User: The target is a lipocalin family protein from Rhodobacterales.

Its sequence: MHRVIPALLLAGCMAAPAPQAYRDTTAPISSIALFDVARLQGGEWREVASFREDGACLICRAGFTPDGGGVKMVSGAGTAQLVPAGPGRLAPKGLDGALAQPWWVLWVDADYRTLVIGTPSGEFAAVLDRGEIGADRRKAAEEILRWAGYDVARLKPSRL

The starting 64-residue minibinder: MTLKERAEKVAKKEGKTVSEILSYSLAQFAYLLKKHGLDDISRKELAREFREYQGDYPVVVDEQ

Backbone model:
Amino acid sequence: MHRVIPALLLAGCMAAPAPQAYRDTTAPISSIALFDVARLQGGEWREVASFREDGACLICRAGFTPDGGGVKMVSGAGTAQLVPAGPGRLAPKGLDGALAQPWWVLWVDADYRTLVIGTPSGEFAAVLDRGEIGADRRKAAEEILRWAGYDVARLKPSRL
Amino acid sequence: MTLKERAEKVAKKEGKTVSEILSYSLAQFAYLLKKHGLDDISRKELAREFREYQGDYPVVVDEQ
């Protein structure tokens, strides 16, 4: 006499919640080849817009100081180290959630006043500026994000 | 039109060297192509040509 073996249907319950993706991850993305992370130092970088779930801003404000070939960042998202991890790529240490993903510089202007950062997973992107950003520059940043596969309809203006 | 020819035209319009233009991210270069009416190339083909030119550093492209 053999006992009945129950069939267990546990499929689907094993999936972790997917992080929010704001870009089509099948779209091509690359970082700039020539990035001098030390040039981020000076002044206060202000978030213009970001892909985020909640709140008025993601990074909000940021200051950078040189640290070990990278920079230390003090920001509304906390204090972190941004360690170079290839051309135009930074590995954050000390950040959580979407901001813990790799930081890829998609654009920085020649004077290092405007910075567009994204990540291949599409979990975040942000536009930072340390001056008075004009309409043409905001449009350029938005078009760069769109080309990198971000759904720019979901890009939120930031309130600081 | 070849990638180099596109980069040469963009460089002239922007007052930059070709080397500077080709050091940009793919998205930044694509934006400049559109800005100057030089975007008569598909996203997939542009990404392929750009990856072939970039040399040794990686570009994440999942379109294969």

Where is the site?

Expert: It spans the target's Pro28 to Leu34 loop, a strand carrying Leu106 and Trp107, and a helix bearing Ile144 and Trp147. All structures and binding outcomes here are computed predictions, not measurements. Each round edits the parent sequence, the best design so far.

User: What about threonine in place of Ser25 and isoleucine in place of Tyr57?

Expert: Ser25, in a loop, contacts target Ser31, Ile32 and Leu106, hydrogen-bonding to Leu106's backbone; Tyr57 meets target Ala33 and Pro87. The pair is predicted to destabilize the complex greatly. No reliable pose emerges, and either edit could be responsible.

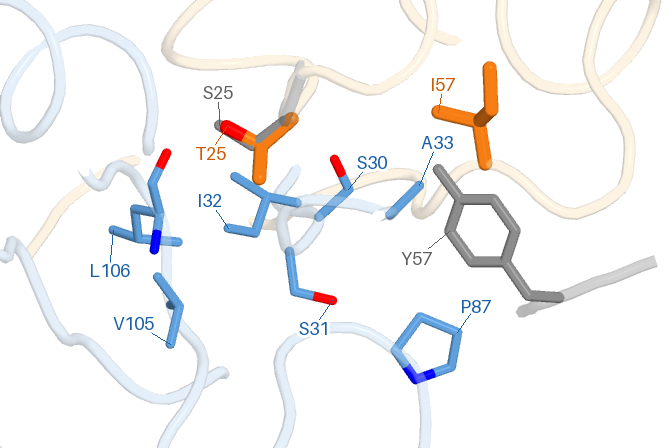
Thr25 and Ile57 overlaid on the parent pose near target Leu106 and Pro87, with old side chains gray, new ones orange and target residues blue. In every panel, a dashed line is a polar contact in that particular model; the text follows the consensus of the predictions, so the two can differ.

User: Lysine in place of Arg43, with phenylalanine in place of Pro58?

Expert: Arg43, in helix 4, lies against target Pro28 and Trp147, while loop residue Pro58 grazes target Arg89. These edits are predicted to stabilize the complex, and both are kept. Lys43 retains those contacts and hydrogen-bonds to Trp147's backbone; Phe58 covers target Ala33 and Leu34. The bond, the nonpolar burial or both may help.

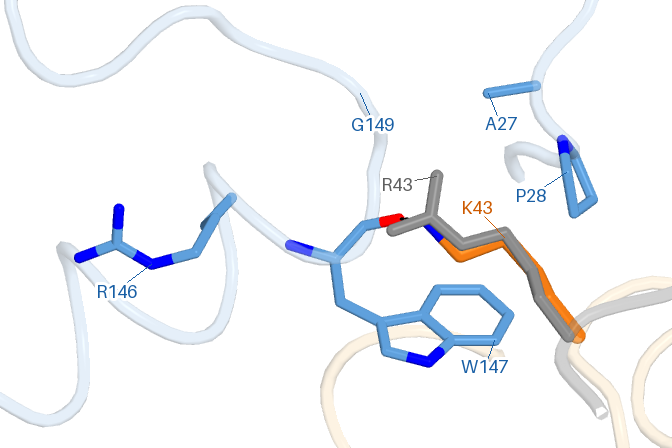
Lysine in place of Arg43, beside target Pro28 and Trp147.

User: Leucine in place of Lys16, and glycine in place of Ser23?

Expert: Lys16 skims target Ala110. Ser23, in helix 2, shares a backbone hydrogen bond with target Ala33 and rests on Leu34. Strong destabilization is predicted. Leu16 finds no lasting contact, while Gly23 bonds to both the Ala33 and Leu34 backbones. Lost packing or glycine's flexibility may outweigh that extra bond.

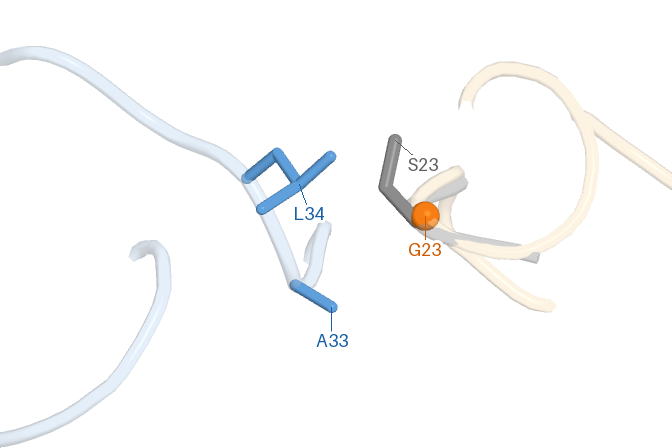
Glycine in place of Ser23, beside target Ala33 and Leu34.

User: Glutamate in place of Gln28?

Expert: From helix 3, Gln28 contacts target Trp107 and Ile144. The edit is predicted to destabilize the complex sharply. Glu28 still touches Trp107 and hydrogen-bonds to it, but loses Ile144. A charge probably suits this nonpolar patch poorly.

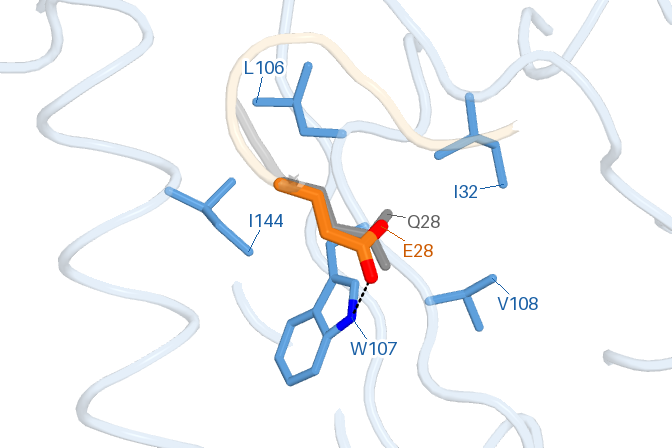
Glutamate in place of Gln28, near target Trp107 and Ile144.

User: Asparagine in place of Gln64?

Expert: The binder's terminal Gln64 only brushes target Ile29. The prediction is a much less stable complex. Asn64 has no persistent contact, and so small a change doesn't explain the result.

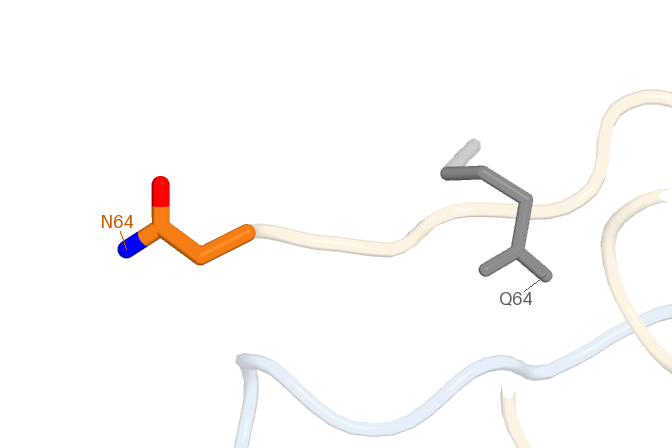
Asparagine in place of Gln64, with the old binder overlaid on the new pose.

User: Glutamine in place of Tyr31, plus asparagine in place of Gln54?

Expert: Tyr31, in helix 3, lies across target Ala140, Glu143 and Ile144; Gln54 grazes target Ala33. Together the edits are predicted to destabilize the complex severely. The pose is uncertain, though losing the ring's broad packing is a plausible cause.

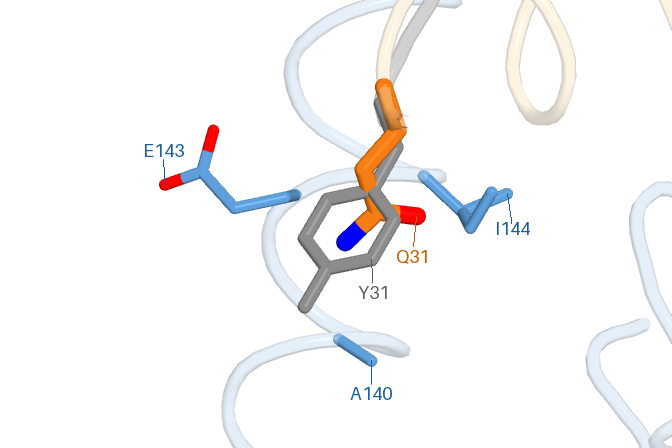
Glutamine in place of Tyr31, near target Ala140, Glu143 and Ile144.

User: Tryptophan in place of Ser23, and aspartate in place of Leu26?

Expert: Ser23 meets target Ala33 and Leu34. Leu26, in helix 3, contacts target Pro28 and Trp147, and its backbone bonds to target Ser30. A large loss of stability is predicted, without a dependable pose. Crowding at the target loop or charge against nonpolar rings could explain it.

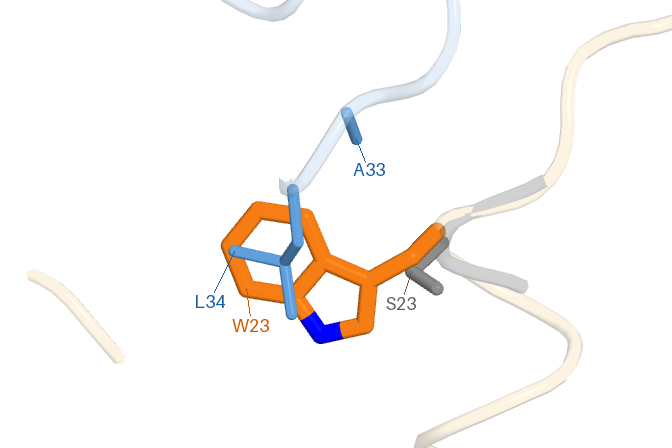
Tryptophan in place of Ser23, overlaid on the parent pose by target Ala33 and Leu34.

User: Valine in place of Leu46?

Expert: Leu46 reaches from helix 4 to target Trp147. This is predicted to destabilize the complex greatly. Val46 loses the contact, probably because it is too short; valine also favors helices less.

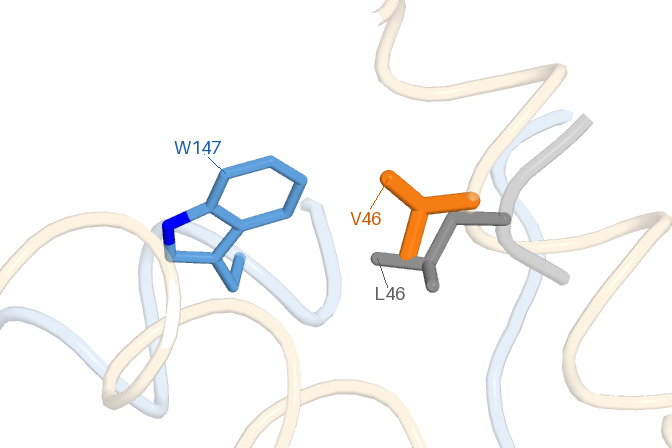
Valine in place of Leu46, with target Trp147.

User: Isoleucine in place of Gln28, with leucine in place of Gln64?

Expert: Gln28 sits against target Trp107 and Ile144, and Gln64 skims target Ile29. Predicted stability falls steeply, leaving no trustworthy pose. Branched isoleucine may fit poorly, but the other edit could also matter.

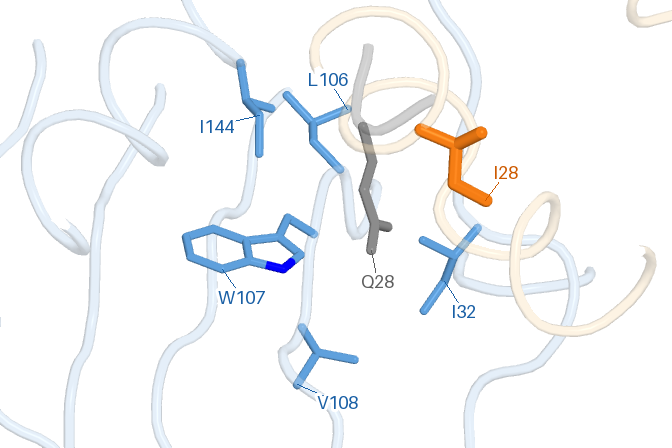
Isoleucine in place of Gln28, overlaid on the parent pose by target Trp107 and Ile144.

User: Methionine in place of Tyr24, and valine in place of Phe58?

Expert: Loop residue Tyr24 lightly touches target Ser31 and Ile32; Phe58 covers target Ala33 and Leu34. The pair is predicted to destabilize the complex. Met24 keeps the same faint contacts while Val58 holds none, suggesting that the phenylalanine's packing is useful.

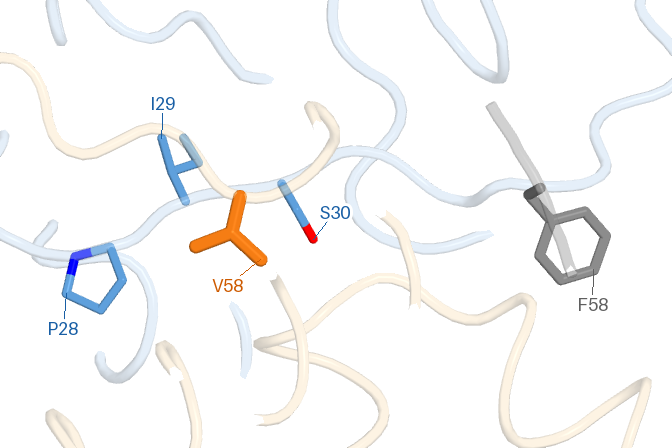
Valine in place of Phe58, with the old binder overlaid on the new pose near target Pro28, Ile29 and Ser30.

User: Glycine in place of Ala30?

Expert: Ala30, in helix 3, rests on target Trp147. The edit is predicted to stabilize the complex and joins the parent sequence. Gly30 hardly touches Trp147, but binder Ala27 gains contact with target Ala148. Removing the methyl group may let the helix settle closer.

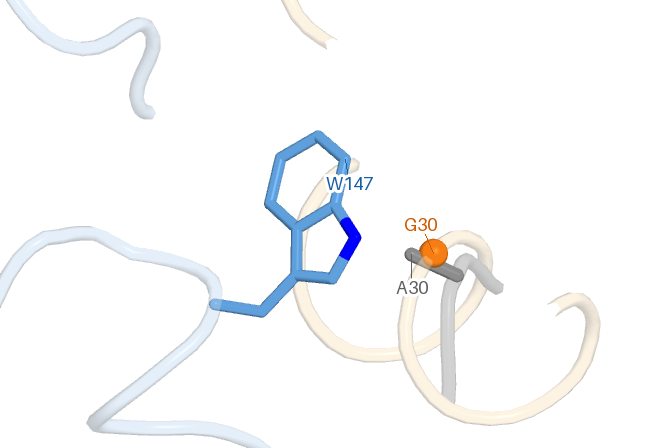
Glycine in place of Ala30, beside target Trp147.

User: Leucine in place of Lys43, plus tryptophan in place of Tyr57?

Expert: Lys43 contacts target Pro28 and Trp147, bonding to the latter's backbone. Tyr57 now touches target Pro87, and its backbone bonds to target Arg89. Destabilization is predicted. Leu43 keeps the packing without the bond, Trp57 moves to target Ala33, and binder Val59 takes over the Arg89 bond. Binder Leu26 and Leu46 both lose Trp147, which may be the main cost.

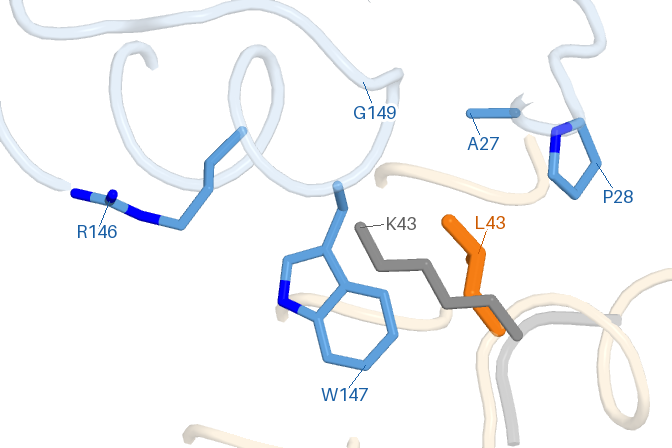
Leucine in place of Lys43, near target Pro28 and Trp147.

User: Glutamate in place of Lys43, and glutamine in place of Tyr57?

Expert: Again, Lys43 meets target Pro28 and Trp147, and Tyr57 meets target Pro87 and Arg89. These edits are predicted to destabilize the complex strongly. Glu43 retains only Trp147 packing and Gln57 scarcely reaches Pro87; binder Leu26 loses Trp147, and binder Gln28 loses target Ile144. Negative charge may be unwelcome near the carbonyls ending the target helix.

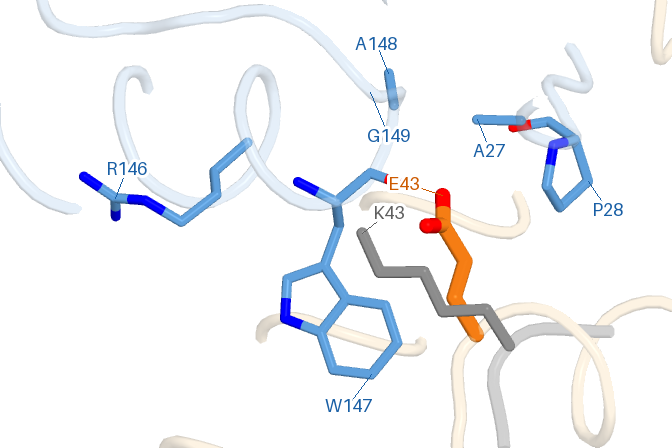
Glutamate in place of Lys43, near target Pro28, Arg146 and Trp147.

User: Proline in place of Val59, with asparagine in place of Gln64?

Expert: In the binder's tail, Val59 grazes target Ile29, Arg89 and Trp104, while Gln64 now lacks a steady partner. The combination is predicted to stabilize the complex, so both carry forward. The pose shifts: Pro59 brushes target Pro87, binder Asn64 and Arg51 hydrogen-bond to target Ile29's backbone, and Phe58 regains target Leu34, although Tyr57 loses its Arg89 bond. Asn64 alone fares badly in an earlier parent sequence, so proline may help position the tail.

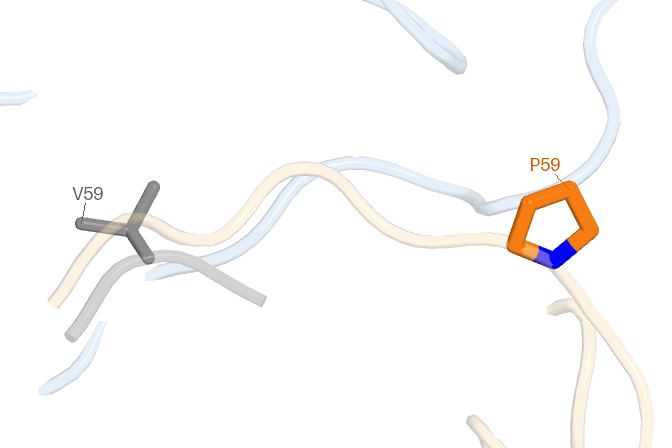
Proline in place of Val59, with the old binder overlaid on the new pose.

User: Arginine in place of both Tyr31 and Lys43?

Expert: Tyr31 covers target Ala140, Glu143 and Ile144; Lys43 holds target Pro28 and Trp147. The complex is predicted to be far less stable, with no reliable pose. Since the starting design accommodates Arg43, losing tyrosine seems the likelier cause.

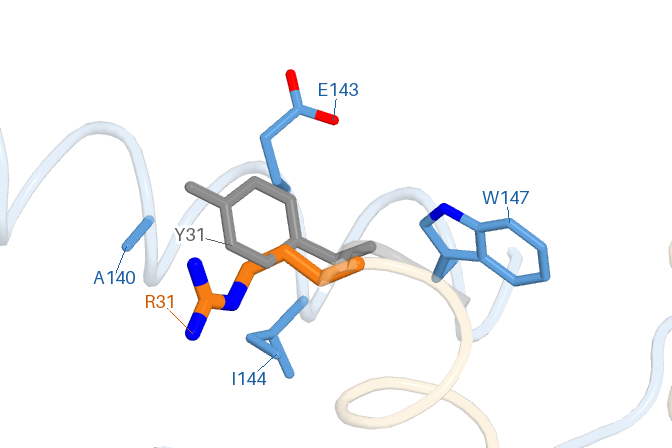
Arginine in place of Tyr31, near target Glu143 and Ile144.

User: Tryptophan in place of both Gln28 and Tyr31?

Expert: Both touch target Ile144, with Gln28 also on target Trp107 and Tyr31 on target Ala140 and Glu143. Heavy destabilization is predicted. The pose is unresolved; two bulky rings on one helix face may overcrowd the interface.

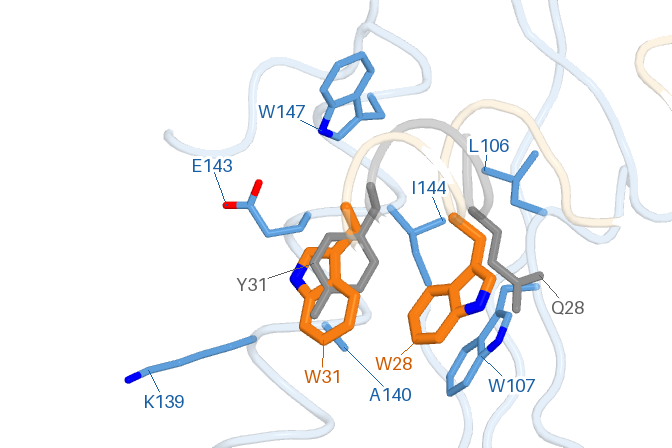
Tryptophan in place of Gln28 and Tyr31, near target Trp107, Glu143 and Ile144.

User: Leucine in place of Ala27?

Expert: Ala27, in helix 3, nestles among target Ile144, Trp147 and Ala148. Leucine is predicted to destabilize the complex greatly. No convincing pose results, probably because the space fits little more than a methyl group.

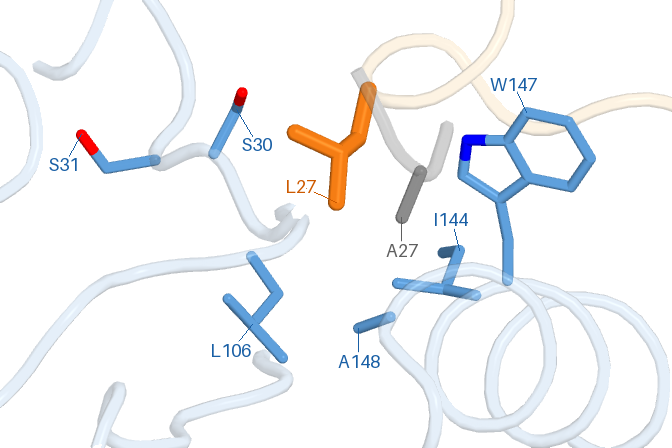
Leucine in place of Ala27, near target Ile144, Trp147 and Ala148.

User: Phenylalanine in place of Ser25?

Expert: Ser25 tucks against target Ser31, Ile32 and Leu106, bonding to Leu106's backbone. The predicted destabilization is large, and the binder's placement is uncertain. Phenylalanine lacks the hydroxyl for that bond and is probably too big.

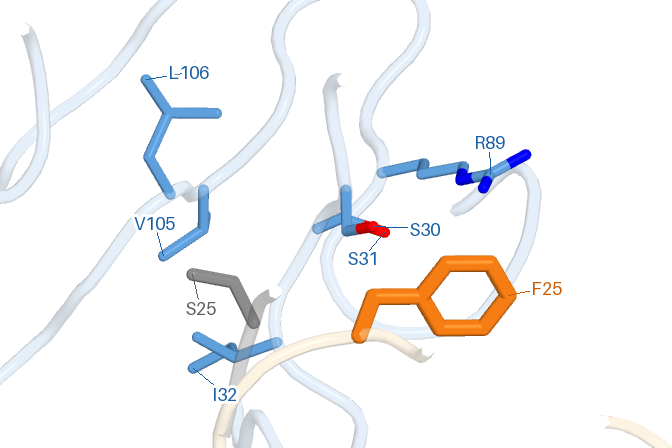
Phenylalanine in place of Ser25, near target Ser31, Ile32 and Leu106.

User: Which design comes out best?

Expert: The one carrying Gly30, Lys43, Phe58, Pro59 and Asn64: MTLKERAEKVAKKEGKTVSEILSYSLAQFGYLLKKHGLDDISKKELAREFREYQGDYFPVVDEN

Its complex is confidently modelled and predicted to be far more stable than the starting one. In its tail, Val61 contacts target Pro87 and Arg89, while Glu63 forms a salt bridge with Arg89 and rests on target Trp104.

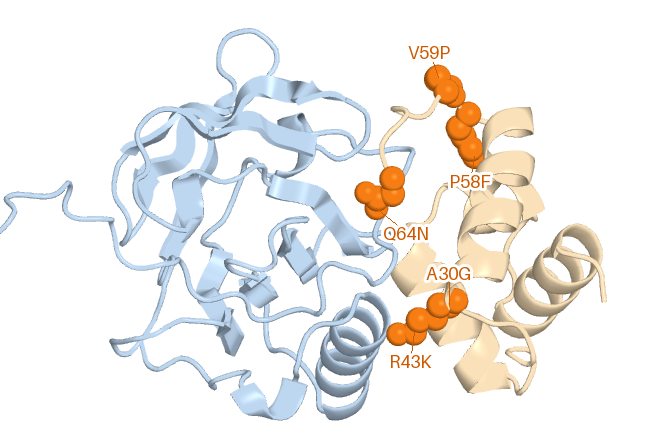
The final complex, with the target pale blue, the binder pale orange and changed side chains as orange spheres.

User: What does this target want from a binder?

Expert: The predictions favor nonpolar packing around target Trp147 from binder Leu26, Ala27 and Leu46, with glycine at 30 leaving room. They favor small Ser23 and Ser25 along the target's loop and strand, neutral Gln28 against target Trp107, and Tyr31 on the target helix. Lysine at 43, phenylalanine at 58 and a tail with Pro59 and Asn64 are also favored, although that evidence, like that for positions 23 and 31, comes from paired edits. They argue against bulk at 25 or 27, negative charge at 28 and a shorter side chain at 46.